User: Which surface of the target does this nanobody cover? The target is a BTB domain-containing protein from Penicillium, possibly just one domain of it.

Target: MQTAAAAFMKEPSACDEGLGDIALVHAKVYCFAHQFLFSRLENLALQRLTQLLLKCDTPTDPFFLGLADAIRLVYGATPKSKPNDPARELLSQYVALKYTILPEETMRALIAEGGDFMLDVTCKLARRMSISGTSTQSLEGLIDELEMNVSRLEQHSENQACLLKRAEEEILEWESWNRGISAKHKKAKRMVAPFEFSATHENSA

Starting nanobody: QVQLQESGGGLVQPGGSLRLSCAASGTDDPPILLGWYRQAPGKERELVASIDIGGNTNYAESVEGRFTISRDNVKNTLYLQMNSLKPEDTAMYYCRDYFTGSWGQGTQVTVSS

This is the structural model for those sequences.
Amino acid sequence: MQTAAAAFMKEPSACDEGLGDIALVHAKVYCFAHQFLFSRLENLALQRLTQLLLKCDTPTDPFFLGLADAIRLVYGATPKSKPNDPARELLSQYVALKYTILPEETMRALIAEGGDFMLDVTCKLARRMSISGTSTQSLEGLIDELEMNVSRLEQHSENQACLLKRAEEEILEWESWNRGISAKHKKAKRMVAPFEFSATHENSA
Amino acid sequence: QVQLQESGGGLVQPGGSLRLSCAASGTDDPPILLGWYRQAPGKERELVASIDIGGNTNYAESVEGRFTISRDNVKNTLYLQMNSLKPEDTAMYYCRDYFTGSWGQGTQVTVSS
């Protein structure tokens, strides 16, 4: 029989090493109990998974790697239903709530896999963005504008570096030509060689 | 963002009953884990009962058998039925959504003769 203390936590705590493996174990028990209609075991597994997720306020890479496997297992072992399966709701709401702080590599893998899990998460994220005081479209527009500005500044910087390099090369060529003209003038005495300075290099970027 | 509003508190004699309600708004998703807390004057806030999305409930030892937590997912409302009330149940009662960290504003329950 479960005590009230087992369900309650005072405050969020950091994720411990190995909690991802424990999350996967609870998911396995849940799916087993679900498949064989062991209602009490199913409820216990759901309870344990819920408590574990509450402990993990800031998911670490090892934790989320194991949780991703739990997500794959639950979504592979349960049918789409209305109302949605309780474990599916738990996992998708947790991911949507923590979305901005989840380890990127594992989340990208889940996104690429798609499926019912990503449908659940995407719907929840869309509602969250709709409630926000700032329009998602407005923020995406600003991000696109800033990225475009960064690209322009990078291209400008590259162009200026190229112009500087060309100007340095032109100065060296002019110095070499000028030195040769001076040497010929000393030897020939009567010859005045044309002095040519190329101004076209600085405008060819 | 979940908004929580408690109601149903009041003054009651020992042995009486009250039913608290907590209405959740600001989301269509069923809350994963909801709870009732209470805080008596000069004491720390303590957990009274909780209920998860699967319907699993847990109770503090001091209220087990007397209090019943339930939820209505259609109305998105959490309830606490309090029976056989004692003077030591006098407190401000709060609901909490564990996953969002949201708290309600509280409703006062006073048990006195």
């Amino acid at each position: 029989m479960q005590t009230a203390a087992a369900a309650f936590m005072k405050e969020p705590s950091a994720c411990d090493e190995g909690l991802g493996d424990i999350a996967l174990v609870h998911a396995k028990v849940y799916c087993f109990a679900h498949q064989f209609l062991f209602s009490r075991l199913e409820n216990l597994a759901l309870q344990r998974l819920t408590q574990l997720l509450l402990k993990c306020d800031t998911p670490t890479d090892p934790f989320f790697l194991g949780l991703a496997d739990a997500i794959r297992l639950v979504y592979g072992a349960t049918p789409k239903s209305k109302p949605n399966d309780p474990a599916r709701e738990l996992l998708s709401q947790y991911v949507a709530l923590k979305y901005t702080i989840l380890p990127e590599e594992t989340m990208r893998a889940l996104i690429a896999e798609g499926g019912d899990f990503m449908l659940d998460v995407t719907c929840k994220l869309a509602r969250r963005m709709s409630i926000s005081g700032t329009s998602t479209q407005s923020l995406e527009g600003l991000i696109d504008e800033l990225e475009m500005n960064v690209s322009r500044l990078e291209q400008h910087s590259e162009n200026q570096a190229c112009l500087l390099k060309r100007a340095e090369e032109e100065i060296l060529e002019w110095e070499s030509w000028n030195r040769g003209i001076s040497a010929k003038h000393k030897k020939a005495k009567r010859m005045v060689a044309p002095f040519e300075f190329s101004a076209t290099h600085e405008n060819s970027a | 963002q979940v908004q929580l509003q408690e109601s149903g508190g009041g003054l009651v004699q020992p042995g009486g009953s009250l039913r608290l309600s907590c209405a959740a708004s600001g989301t269509d998703d069923p809350p994963i884990l909801l709870g009732w807390y209470r805080q008596a004057p000069g004491k720390e806030r303590e957990l009274v009962a909780s209920i998860d999305i699967g319907g699993n409930t847990n109770y503090a030892e001091s209220v087990e058998g007397r209090f019943t937590i339930s939820r209505d997912n259609v109305k998105n409302t959490l309830y606490l039925q309090m029976n056989s009330l004692k003077p030591e149940d006098t407190a401000m009662y709060y609901c909490r959504d564990y996953f969002t960290g949201s708290w309600g504003q509280g409703t006062q329950v006073t048990v006195s003769s």

Reply: It covers a mostly helical surface, with a hydrophobic patch (Leu53, Leu54, Leu90, Tyr94, Leu97), polar residues such as Asn43 and Gln93, and the basic Lys124 and Arg127. All structures and outcomes here are computed, not measured. Numbering runs sequentially along each chain, without an antibody scheme.

User: What does G26D do in the binder's CDR1?

Reply: It ranks about the same, so the starting design stays. Glycine and aspartate both only graze the target's Ile131, and the added charge finds no partner.

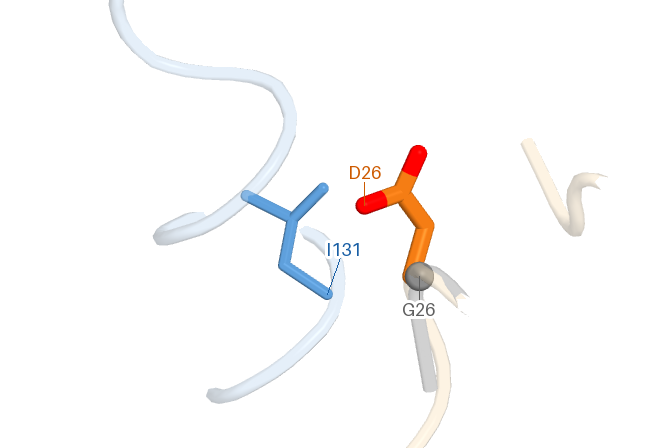
G26D beside target Ile131, with the old side chain gray, the new one orange and the target blue. Here and below, any dashes link polar atoms that lie close in one sampled model; only those that persist from model to model count as bonds in the text.

User: And N58D, in CDR2?

Reply: This is a better predicted binder, and the edit is kept. Asn58 rests against the target's Ala4; aspartate also reaches Thr3 and hydrogen-bonds to the Ala4 backbone. A carboxylate is a good acceptor for a backbone NH, which may explain the gain. The binder's Leu47, Arg96 and Tyr98 also pick up contacts along this N-terminal stretch.

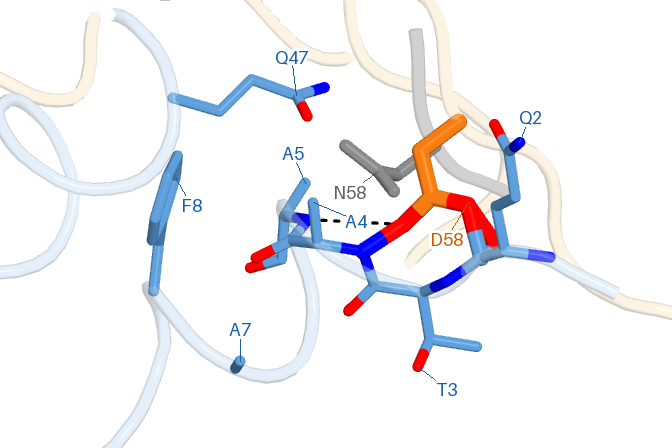
N58D with target residues including Thr3 and Ala4.

User: What about D29G together with F99A?

Reply: The pair ranks worse and is dropped. Gly29 gives up aspartate's salt bridge to the target's Lys124. In CDR3, Ala99 loses phenylalanine's contacts with the hydrophobic patch and, in a different pose, makes a backbone hydrogen bond to the target's Gln51. Either loss could be responsible.

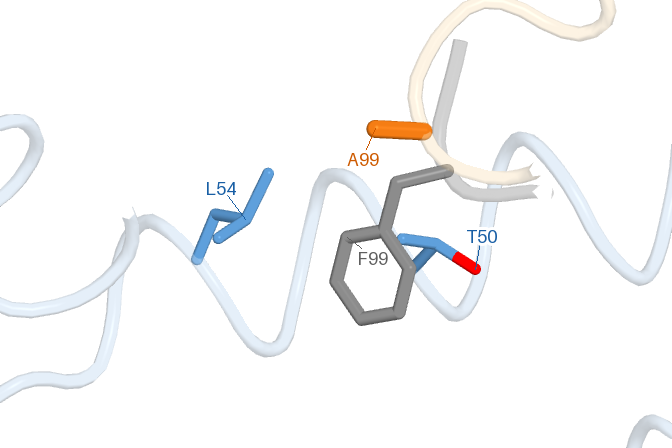
F99A near target Thr50 and Leu54, with the old binder laid onto the new pose.

User: How do T57Q and D58P fare?

Reply: They are strongly disfavored by the calculation, which cannot place the binder reliably. Beforehand, Thr57 has no lasting target contact, while Asp58 bonds to the target's Ala4. Proline removes that acceptor and restricts the backbone, a plausible cause, though this trial cannot separate the edits.

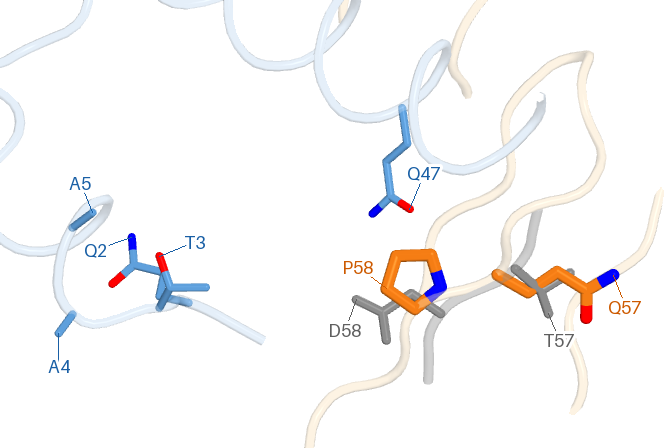
T57Q and D58P with target residues including Thr3, Ala4 and Gln47.

User: What happens with D28G in CDR1?

Reply: It ranks higher and joins N58D in the best design so far. Asp28 forms a salt bridge with the target's Arg127, whereas glycine merely brushes Arg127 and Ile131. Meanwhile, the binder's Phe99 gains the target's Thr50 and Leu53, and some N-terminal contacts disappear. Glycine's flexibility may let the loop settle better, or removing a charge beside Asp29 may help.

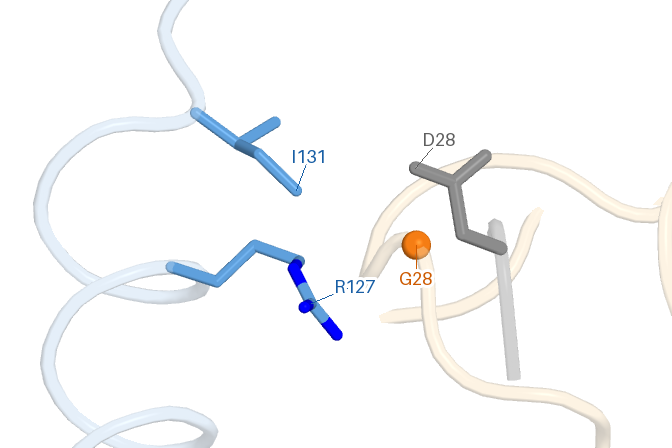
D28G beside target Arg127 and Ile131.

User: And F99Y?

Reply: That makes a far poorer predicted binder. Phe99 lies against the target's Thr50, Leu53, Leu54, Tyr94 and Leu97; with tyrosine, no dependable arrangement emerges. The added hydroxyl probably fits badly in such nonpolar surroundings, where it would shed water without an obvious partner.

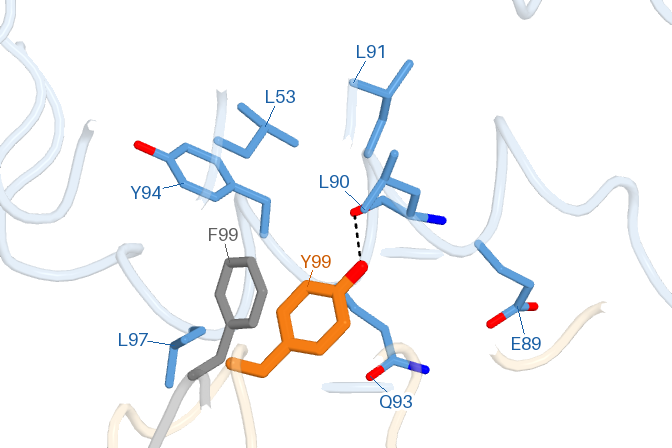
F99Y among target residues including Leu53, Tyr94 and Leu97.

User: What of D52T with G54L, in CDR2?

Reply: Together they rank far lower. Asp52 skims the target's Leu46, Gln47 and Thr50, and Gly54 skims Asn43, Leu46 and Pro86. The edited binder has no trustworthy placement. Leucine might crowd a spot suited to glycine, but losing the aspartate could matter too.

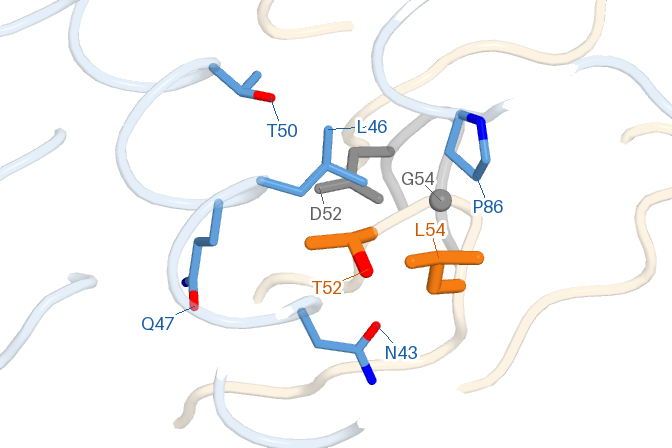
D52T and G54L with target Asn43, Leu46, Gln47, Thr50 and Pro86.

User: How does D29Y do?

Reply: It is predicted to destabilize the complex greatly. Tyrosine still touches the target's Gln93 and Lys124 but cannot form aspartate's salt bridges to Lys124 and Arg127. The binder's Pro30 also loses contact with the target's Glu89. Those bridges seem to outweigh any repulsion between Asp29 and nearby Glu89.

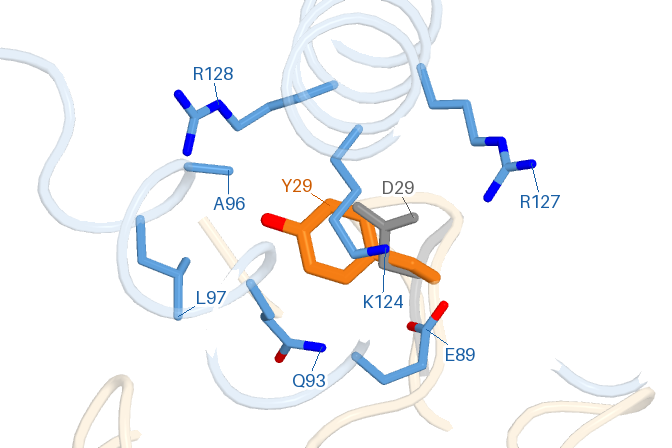
D29Y with target residues including Glu89, Lys124 and Arg127.

User: And D29E?

Reply: It ranks worse, so Asp29 stays. Glutamate still touches the target's Lys124, but its salt bridge goes to Arg128 and the Gln93 contact is lost. Charge alone seems insufficient: the extra methylene probably carries the carboxylate past the spot where it can engage both Lys124 and Arg127.

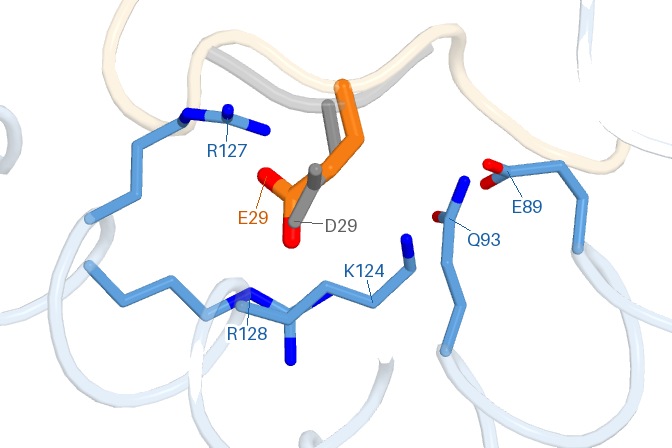
D29E with target residues including Lys124, Arg127 and Arg128.

User: What does I32V do in CDR1?

Reply: The design ranks far worse. Valine meets the target's Leu90 and Gln93 just as isoleucine does, and the binder's Phe99 loses the target's Thr50. These contacts hardly explain so large a drop, though the smaller side chain may leave a gap.

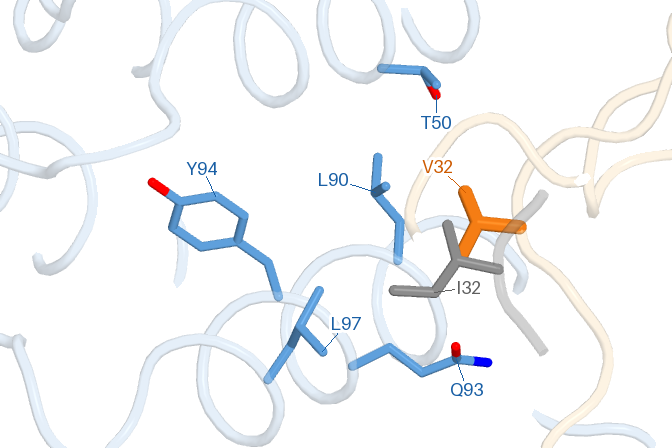
I32V with target residues including Thr50, Leu90 and Gln93.

User: What about F99Q?

Reply: The calculation strongly disfavors it. Glutamine retains the target's Leu54 and Leu97 but loses Thr50, Leu53 and Tyr94. The pose shifts, bringing the binder's Ile32 and Leu33 against Leu54. As with tyrosine, a polar group appears ill suited to this patch.

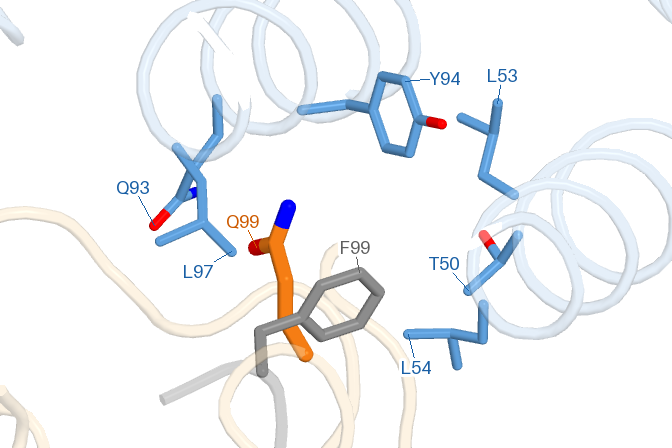
F99Q among target residues including Leu53, Leu54, Tyr94 and Leu97.

User: And I32L with L33I?

Reply: The ranking is essentially unchanged, and neither edit is kept. Leu32 preserves contact with the target's Leu90 and Gln93, and Ile33 with Thr50. Both swaps conserve volume, suggesting that size matters more than branching at position 32. Phe99 loses Thr50 here too, so that loss alone is unlikely to explain valine's result.

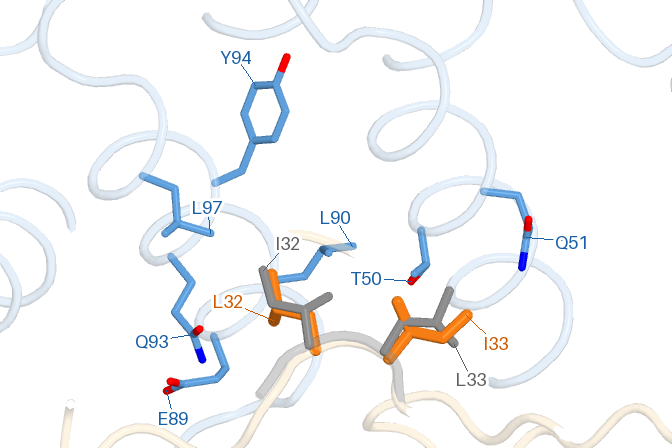
I32L and L33I with target residues including Thr50, Leu90 and Gln93.

User: How do P30T and Y98I fare?

Reply: The pair is favored by the calculation, and both enter the best design so far. In CDR1, Thr30 keeps proline's backbone hydrogen bond to the target's Gln93 but loses its contact with Glu89. In CDR3, Ile98 only grazes the target's Leu54, which tyrosine leans on. The binder's Ile53 gains Leu46, while Phe99 gains Gln93 and loses Thr50 and Leu53. These exchanges offer no clear explanation, and neither edit can be credited alone.

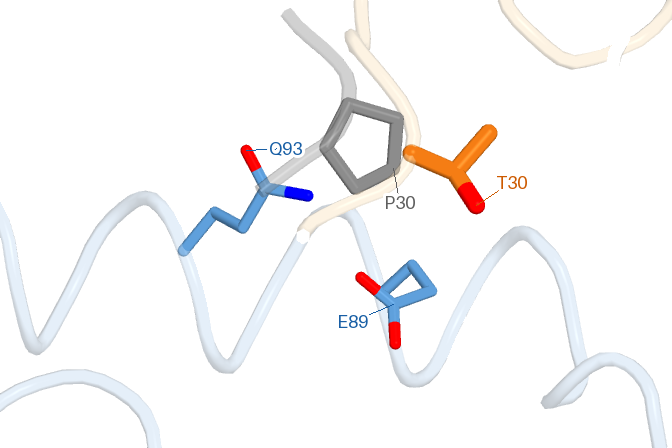
P30T beside target Glu89 and Gln93.

User: What happens with D29F?

Reply: It is a poorer predicted binder. The ring lies against the target's Cys123, Lys124 and Arg127, but that packing apparently cannot replace aspartate's salt bridges.

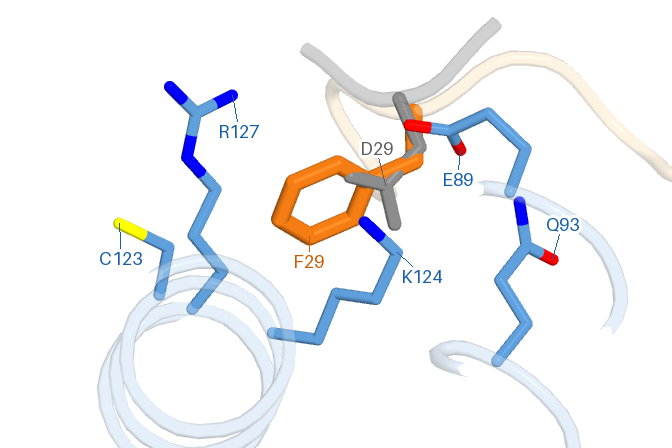
D29F with target residues including Cys123, Lys124 and Arg127.

User: And D29Y combined with N56H?

Reply: This ranks far lower. Tyr29 again forfeits the salt bridges. In CDR2, His56 keeps the target's Gln47 but loses asparagine's hydrogen bond to the Asn43 backbone. The pose shifts, and the binder's Phe99 trades Leu97 for Leu53. D29Y alone is strongly disfavored in an earlier design, so histidine's share is unclear.

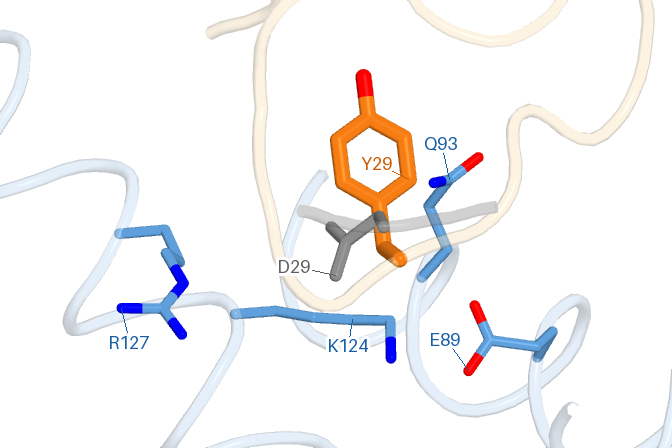
D29Y with target Glu89, Gln93, Lys124 and Arg127.

User: What does G26V do?

Reply: It ranks level with the best design so far and is not kept. Like glycine, valine makes only glancing contact with the target's Ile131.

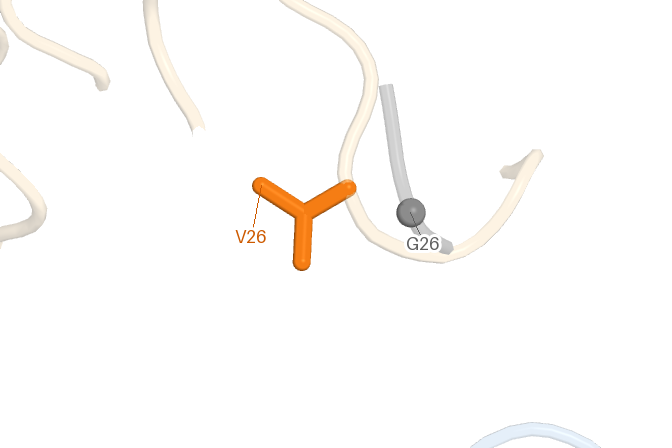
G26V, with the old binder laid onto the new pose and no target residue close enough to draw.

User: And G26L?

Reply: The ranking again holds steady, so Gly26 stays. Even leucine scarcely reaches the target's Ile131. With aspartate and valine also neutral, this position seems to lie outside the working interface.

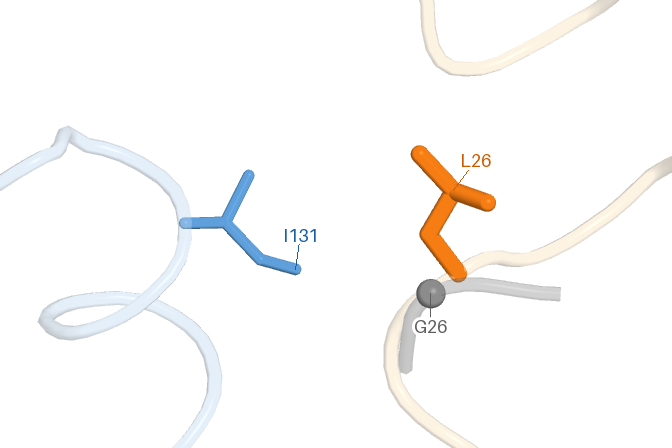
G26L beside target Ile131.

User: Which design comes out best overall?

Reply: The one carrying D28G, P30T, N58D and Y98I. It is a far better predicted binder than the start, with a confidently modelled interface.

Its sequence: QVQLQESGGGLVQPGGSLRLSCAASGTGDTPILLGWYRQAPGKERELVASIDIGGNTDYAESVEGRFTISRDNVKNTLYLQMNSLKPEDTAMYYCRDIFTGSWGQGTQVTVSS

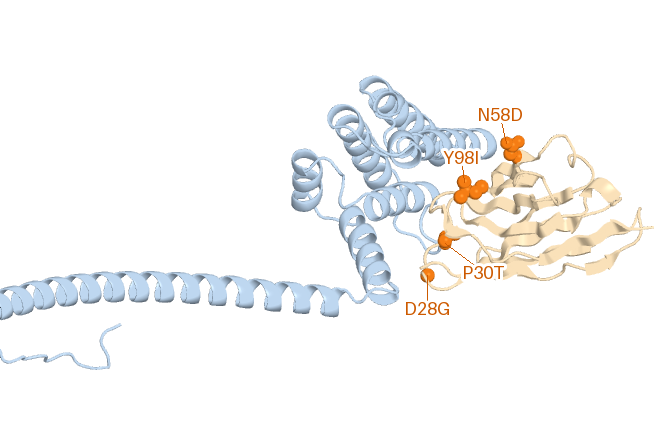
The whole final complex, with the target pale blue, the binder pale orange and the side chains that differ from the start as orange spheres.

User: What does this target want from a binder?

Reply: The predictions favor phenylalanine at binder position 99, against the target's Leu54, Leu90, Tyr94 and Leu97, and an isoleucine-sized hydrophobic residue at 32, against Leu90 and Gln93. At 29 they favor aspartate, a short acid that pairs with both Lys124 and Arg127.

Around these, the binder's Thr30 backbone bonds to the target's Gln93, Ile53 covers Leu46, Pro86 and Glu89, and Gly54 and Asn56 hydrogen-bond with Asn43. The calculation also prefers glycine at 28, Thr30 and Ile98 as a pair, and aspartate at 58, although its N-terminal contacts are not a steady part of the final interface. Position 26 tolerates every residue tried.

The predictions argue against polar groups at 99, aromatic or longer side chains at 29, and a smaller one at 32. D52T with G54L and T57Q with D58P are also disfavored, though only as pairs.